# Side-chain substitutions in a minibinder for a carboxymuconolactone decarboxylase family protein

Target, from Alphaproteobacteria: MRMDITRLAPDAYRHLLQFEQAIAGKLDKKLYHLIKLRASQINGCAFCIGMHSDEALRDGDTAERLLLLDAWHESSAFSEKERAALEWVEEVTLIADSHASKEAFDGLKRFFSEEEVAYLTLAAAAINTWNRIAISSRAQYDREQFRQRLGETKVAEPA

Starting 66-residue binder: DDEEKVESAKEMLEFIIEMVDEQNANGEDNSVGQERSVYYFEMMFGDVLVDPEVQELFRKLLRRVR

The two are predicted to dock like this:
């Protein structure tokens, strides 16, 4: 790993974990995985793409739909609600170019409460933060090791 | 320096375990956030998961999540 943020700035990292806890679960789980995966594709974060695609598949999404996500504008696989969230998350991710346009923001109001829009925006900011940490630190995703540990947890799950 | 990272990993795992225990005691469904904490721990500390003390704490965390 290129940079040892957790050794050098442990308190700040703990606050990031608490921030994630505060926003996780405030949005529909399937939508949450989708926006996290999309932001990670835009930023080119391999660790985060691996993690969020595995989460989405486990929670009932399909490989076909996730492969189409990179071209969601041209696909009928995504609902109008999902498309509004995807547009917003793309604009928040690319904020230097988009400035989080009025059109994208107004599009959210058809499907999301004011509270949901706030959490969607914080979730977009959070995933971009994690993408930046992972990329700048050269984090490596070991899917086989990770899935093995999840299998051990699931095997011990009954009773 | 590796020894320092092992100690940092143990301290972080103790923090995460305490956070998860508090959430579970409150009865709220925090499963999504708890899984994220496991993933983000692995992101930064995956290379020290070979240490027996880190492994023991990590297993304690996994038993608490879900």
């Amino acid at each position: 790993m290129r940079m040892d943020i957790t050794r050098l700035a442990p308190d700040a990292y703990r606050h990031l974990l608490q921030f994630e806890q505060a926003i996780a679960g405030k949005l529909d789980k399937k939508l949450y995985h989708l926006i996290k995966l999309r932001a990670s594709q835009i930023n080119g974060c391999a660790f985060c793409i691996g993690m969020h695609s595995d989460e989405a598949l486990r929670d009932g999404d399909t490989a076909e739909r996730l492969l189409l996500l990179d071209a969601w504008h041209e696909s009928s696989a995504f609902s109008e609600k999902e498309r509004a969230a995807l547009e917003w998350v793309e604009e928040v991710t690319l904020i230097a170019d988009s400035h989080a346009s009025k059109e994208a923001f107004d599009g959210l109001k058809r499907f999301f409460s004011e509270e949901e829009v706030a959490y969607l925006t914080l979730a977009a900011a959070a995933i971009n933060t994690w993408n930046r940490i992972a990329i700048s630190s050269r984090a490596q995703y070991d899917r086989e090791q990770f899935r093995q540990r999840l299998g051990e947890t699931k095997v011990a799950e009954p009773a | 320096d590796d020894e320092e990272k092992v100690e940092s990993a143990k301290e972080m795992l103790e923090f995460i375990i305490e956070m998860v225990d508090e959430q579970n005691a409150n009865g709220e469904d925090n499963s999504v956030g708890q899984e994220r904490s496991v993933y983000y721990f692995e992101m930064m500390f995956g290379d020290v998961l070979v240490d027996p003390e880190v492994q023991e704490l990590f297993r304690k965390l996994l038993r608490r999540v879900r």

The site was mostly helical. The binder's first helix lay along target residues T6 to Q21, its second reached a nonpolar patch (F47, M51, W130) and a charged rim (E20, K36, E55, R58), and its third touched R149. All structures and outcomes here came from computation, not from binding measurements.

Substituted positions always belong to the binder, and the residues they contacted belong to the target.

## The central helix and its flanks

Trial 1 changed Y to W at position 39 and E to R at position 42, both in the second helix. Y39 had rested on M51, E55 and F146, while E42 grazed F146 and R149. The pair was predicted to weaken binding, and no reliable pose emerged. Tryptophan may have been too bulky, or arginine repelled by R149.

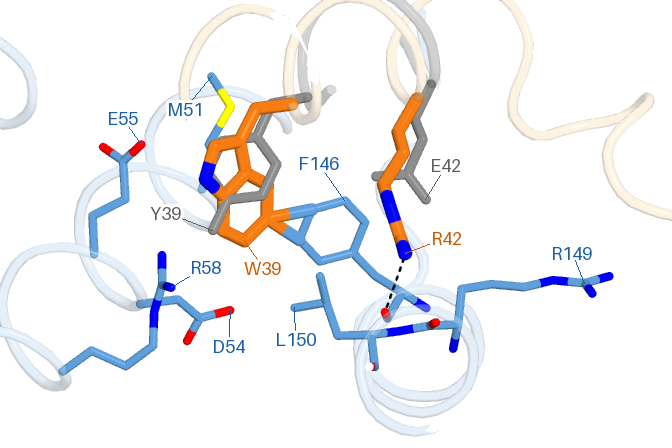
Y to W at 39 and E to R at 42 near target M51, E55, F146 and R149, with old side chains gray, new ones orange and target residues blue. Only one of the repeated predictions is pictured each time, with dashes for its possible hydrogen bonds; the description keeps to bonds found in a majority of the models.

Trial 2 made K to Y at position 5, in the first helix, and R to E at terminal position 66. K5 had brushed D4, and R66 sat near the like-charged R58. Predicted binding weakened, and the binder could not be placed with confidence. These sparse contacts did not explain why.

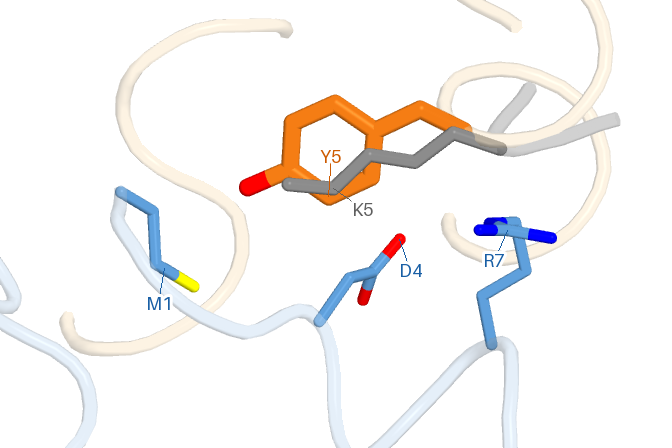
K to Y at 5 beside target M1, D4 and R7.

Trial 3 combined E to S at position 4 with Y to F at position 40. E4 had formed a salt bridge with R7. Y40 lay against E20, M51 and W130, with its backbone hydrogen-bonded to Y13. This was predicted to weaken binding and left the pose uncertain. Losing either the charge pair or the hydroxyl could have mattered.

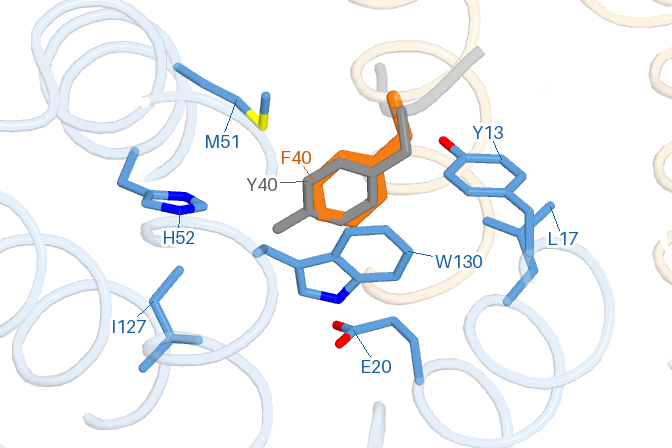
Y to F at 40 among target Y13, E20, M51 and W130.

Trial 4 paired the same Y to F at position 40 with F to Y at position 15, whose ring had lain on R14 and Q18 from the first helix. Binding was predicted to weaken greatly, with no dependable pose. One ring gained a hydroxyl and the other lost one, so the cause could not be assigned.

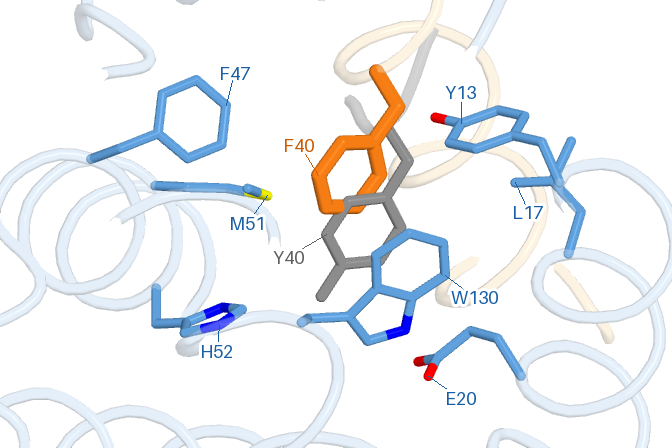
Y to F at 40 near target L17, F47, M51 and W130.

Trial 5 tested F to Q at position 15 alone, replacing the ring on R14 and Q18. It was predicted to weaken binding, and the placement became unreliable. A flat nonpolar ring probably covered the stems of those long side chains better than a flexible amide.

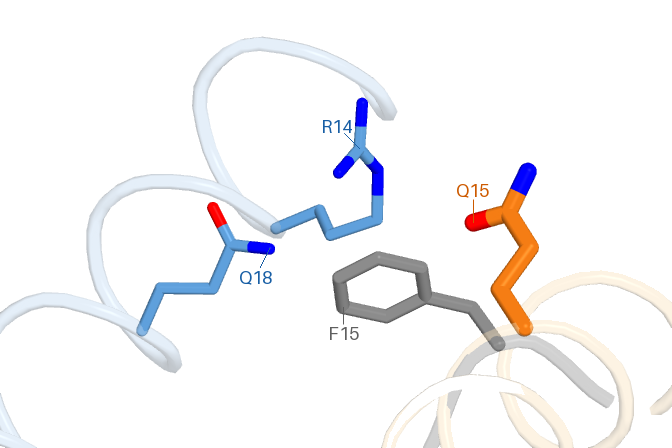
F to Q at 15 against target R14 and Q18.

Trial 6 introduced E to P at position 42 and F to L at position 58, in the third helix. E42 had skimmed F146 and R149, and F58 leaned on R149. Weaker binding was predicted, without a trustworthy pose. Proline lacks the backbone NH that a helix needs, though the smaller leucine may also have cost packing.

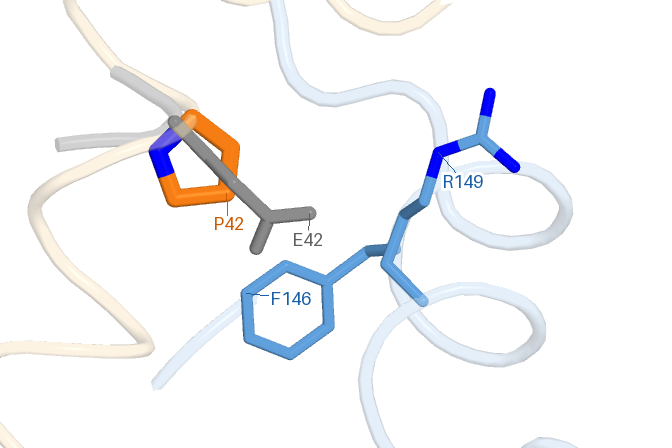
E to P at 42 near target F146 and R149.

Trial 7 made S to I at position 37, where the serine had hydrogen-bonded to Q21. Predicted binding was essentially unchanged, and the substitution was not kept. Isoleucine settled against L17 and Q21, so new packing apparently offset the lost bond.

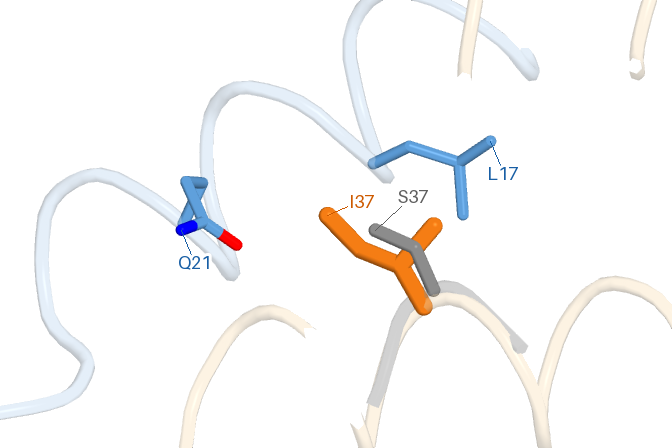
S to I at 37 beside target L17 and Q21.

Trial 8 made F to Y at position 15 and Y to Q at position 40, altering the rings on R14 and Q18 and on E20, M51 and W130, respectively. The pair was predicted to weaken binding sharply, and no convincing pose remained. Glutamine plausibly covered the nonpolar patch poorly, but its effect was not isolated.

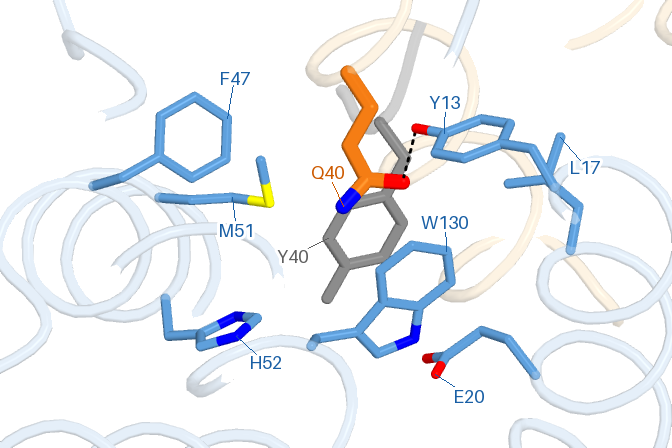
Y to Q at 40 near target Y13, F47, M51 and W130.

Trial 9 changed K to I at position 5, which had only just reached D4. Predicted binding stayed about level, and the starting design remained the running best. Isoleucine touched D4 just as lightly, suggesting that the lysine's charge contributed little.

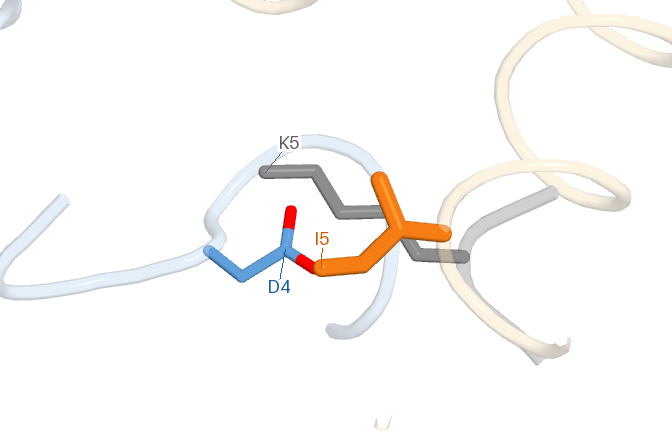
K to I at 5 beside target D4.

Trial 10 made E to R at position 11 and I to P at position 16. E11 had faint contact with R14, and I16 rested on L17. A large weakening of binding was predicted, and the pose was doubtful. Proline may have disrupted the first helix, while arginine risked repulsion from R14.

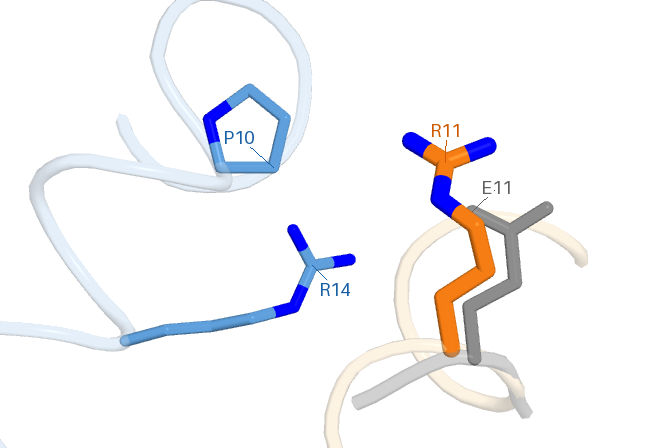
E to R at 11 near target P10 and R14, with the variant overlaid on the earlier pose.

## The charged rim

Trial 11 made R to W at position 36. The arginine had lain against E20, hydrogen-bonded to H52 and formed a salt bridge with E55, while sitting near the target's positive K36. The substitution was predicted to weaken binding and gave no secure placement. A large neutral ring probably fitted poorly among these charges.

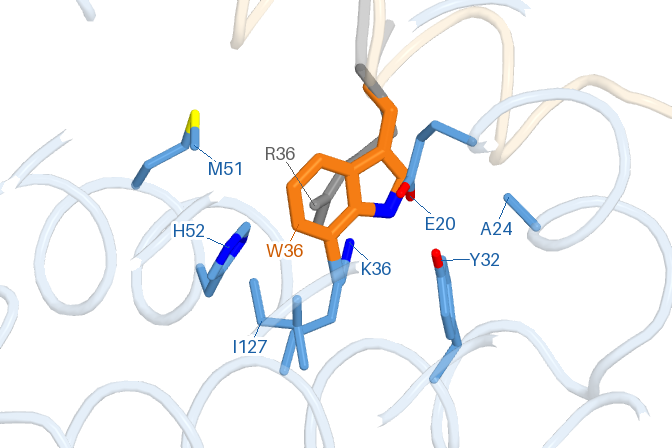
R to W at 36 among target E20, Y32, K36 and H52.

Trial 12 instead made R to E at position 36, replacing the same arginine between E20, K36, H52 and E55. This was predicted to strengthen binding and became the running best. Glutamate formed a salt bridge with the target's K36 and packed on M51 and E55. Binder N30 also gained hydrogen bonds to Q21, and binder M44 reached target I5. Turning repulsion from K36 into attraction seemingly outweighed the nearby negative charges of E20 and E55.

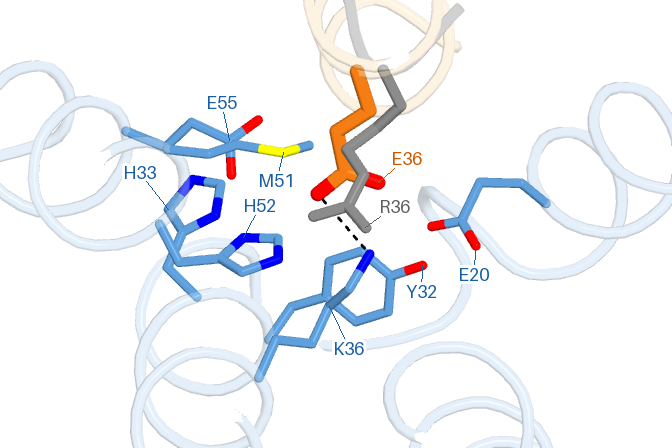
R to E at 36 among target E20, K36, M51 and E55.

Trial 13 added E to R at position 35 and E to L at position 42. E35 had paired with R58 but sat near the like-charged E55, and E42 now rested on F146. Together they were predicted to strengthen binding, and both were carried forward. R35 formed a salt bridge with E55 and packed along E55 and R58, despite sharing the latter's charge. L42 covered F146 and R149. Binder E36 moved away from E55 and hydrogen-bonded to Y32. Better charge pairing, added nonpolar contact or both could have accounted for the gain.

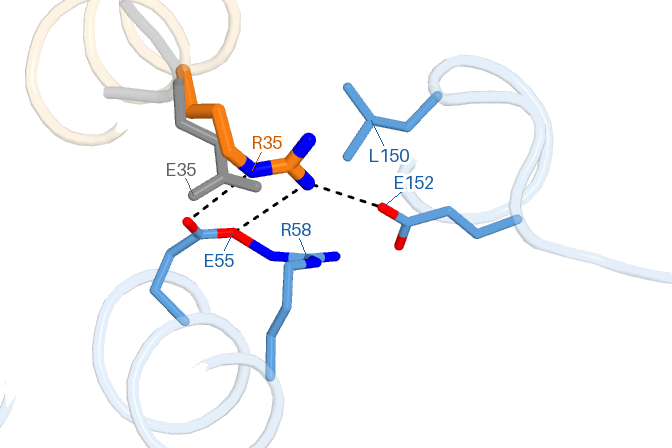
E to R at 35 beside target E55 and R58.

Trial 14 made R to E at position 35 and M to L at position 44. R35 had been paired with E55, and M44 lay among target M1, I5, T6 and Y13. Binding was predicted to weaken greatly. E35 regained R58, but binder E35 and E36 both sat near E55, and E36 lost its bond to Y32. L44 no longer reached I5. Crowded negative charge and leucine's shorter reach were both plausible causes.

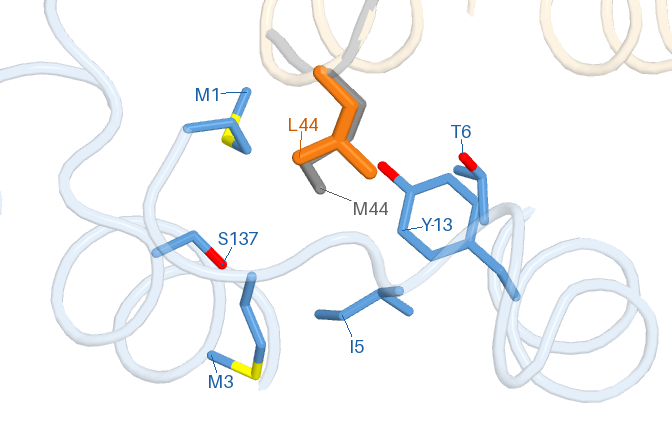
M to L at 44 among target M1, I5, T6 and Y13.

Trial 15 made R to I at position 35 and F to L at position 45, replacing side chains that had contacted E55 and R58, and T6, respectively. Predicted binding was much weaker. Neither new residue kept a steady contact, the binder shifted, and its V32 lost K29 and Y32. The smaller side chains may have been unable to anchor the two ends of the helix.

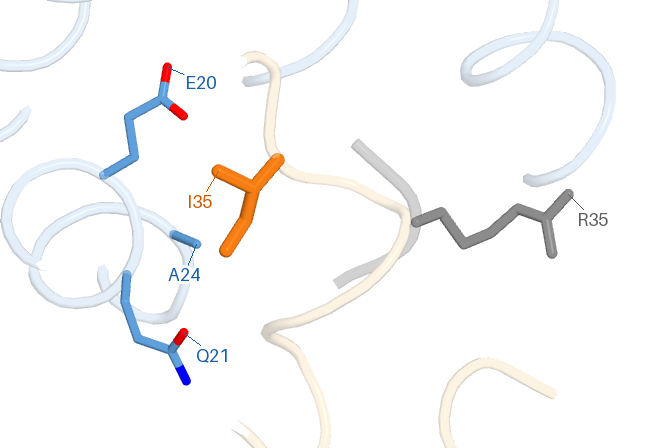
R to I at 35 with target E20, Q21 and A24, the old binder overlaid on the new pose.

## The edges around Q18, T6 and R149

Trial 16 made F to Y at position 15 and L to D at position 49. F15 had lain on R14 and Q18, and L49, in the second helix, on R149. The pair was predicted to weaken binding and was dropped. Y15 added a hydrogen bond to Q18 and D49 a salt bridge to R149, although binder R35 lost its packing on E55. Exposed polar contacts may not have repaid the cost of shedding water, and aspartate is a poorer helix former than leucine.

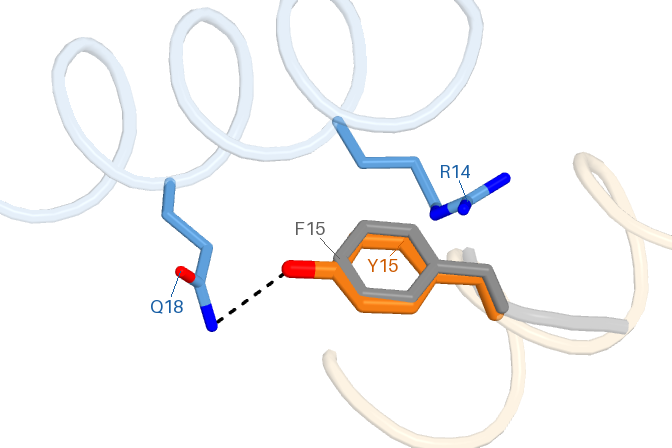
F to Y at 15 against target R14 and Q18.

Trial 17 made F to Y at position 45 and G to N at position 46. F45 had rested on T6, and the backbone of G46 hydrogen-bonded to R149. These substitutions were predicted to strengthen binding, giving a new running best. Y45 kept its packing and added a hydrogen bond to T6, N46 hydrogen-bonded to Q145 and R149, and binder M43 gained contact with W130. Adding polar bonds while preserving the ring likely helped, though neither substitution was tested alone.

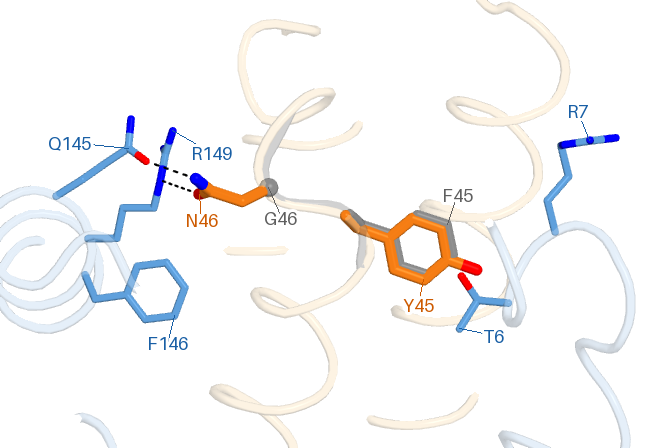
F to Y at 45 and G to N at 46 near target T6, Q145 and R149.

## The whole interface

The best design overall came from trial 17: DDEEKVESAKEMLEFIIEMVDEQNANGEDNSVGQRESVYYFLMMYNDVLVDPEVQELFRKLLRRVR

It carried E to R at position 35, R to E at 36, E to L at 42, F to Y at 45 and G to N at 46. Its modelled interface was confident, and it was predicted to bind far more strongly than the starting design.

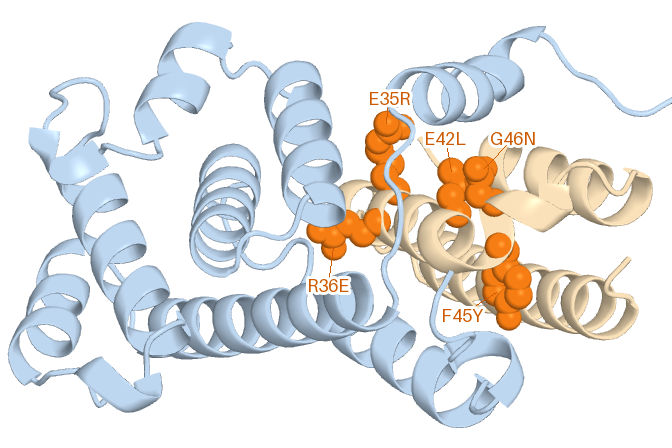
The final complex, with the target pale blue, the binder pale orange and side chains that differ from the start as orange spheres.

The predictions favored a second helix with aromatic and methionine side chains at its center: binder Y39, Y40, M43 and M44 covered the surface around target Y13, F47, M51, W130 and F146. On the first helix, they favored phenylalanine at 15 against target R14 and Q18.

At the rim, they favored glutamate at binder position 36 facing target K36, the only gain traced to a single substitution. As parts of pairs, they favored arginine at 35 facing target E55, leucine at 42 over F146, and hydrogen-bonding tyrosine and asparagine at 45 and 46. Positions 5 and 37 tolerated isoleucine.

They argued against tryptophan at 36 and glutamine at 15. Less certainly, since these were tried only in pairs, they disfavored helical prolines, tyrosine at 15, aspartate at 49, replacing Y39 or Y40, and shortening the side chains at 35, 44 and 45.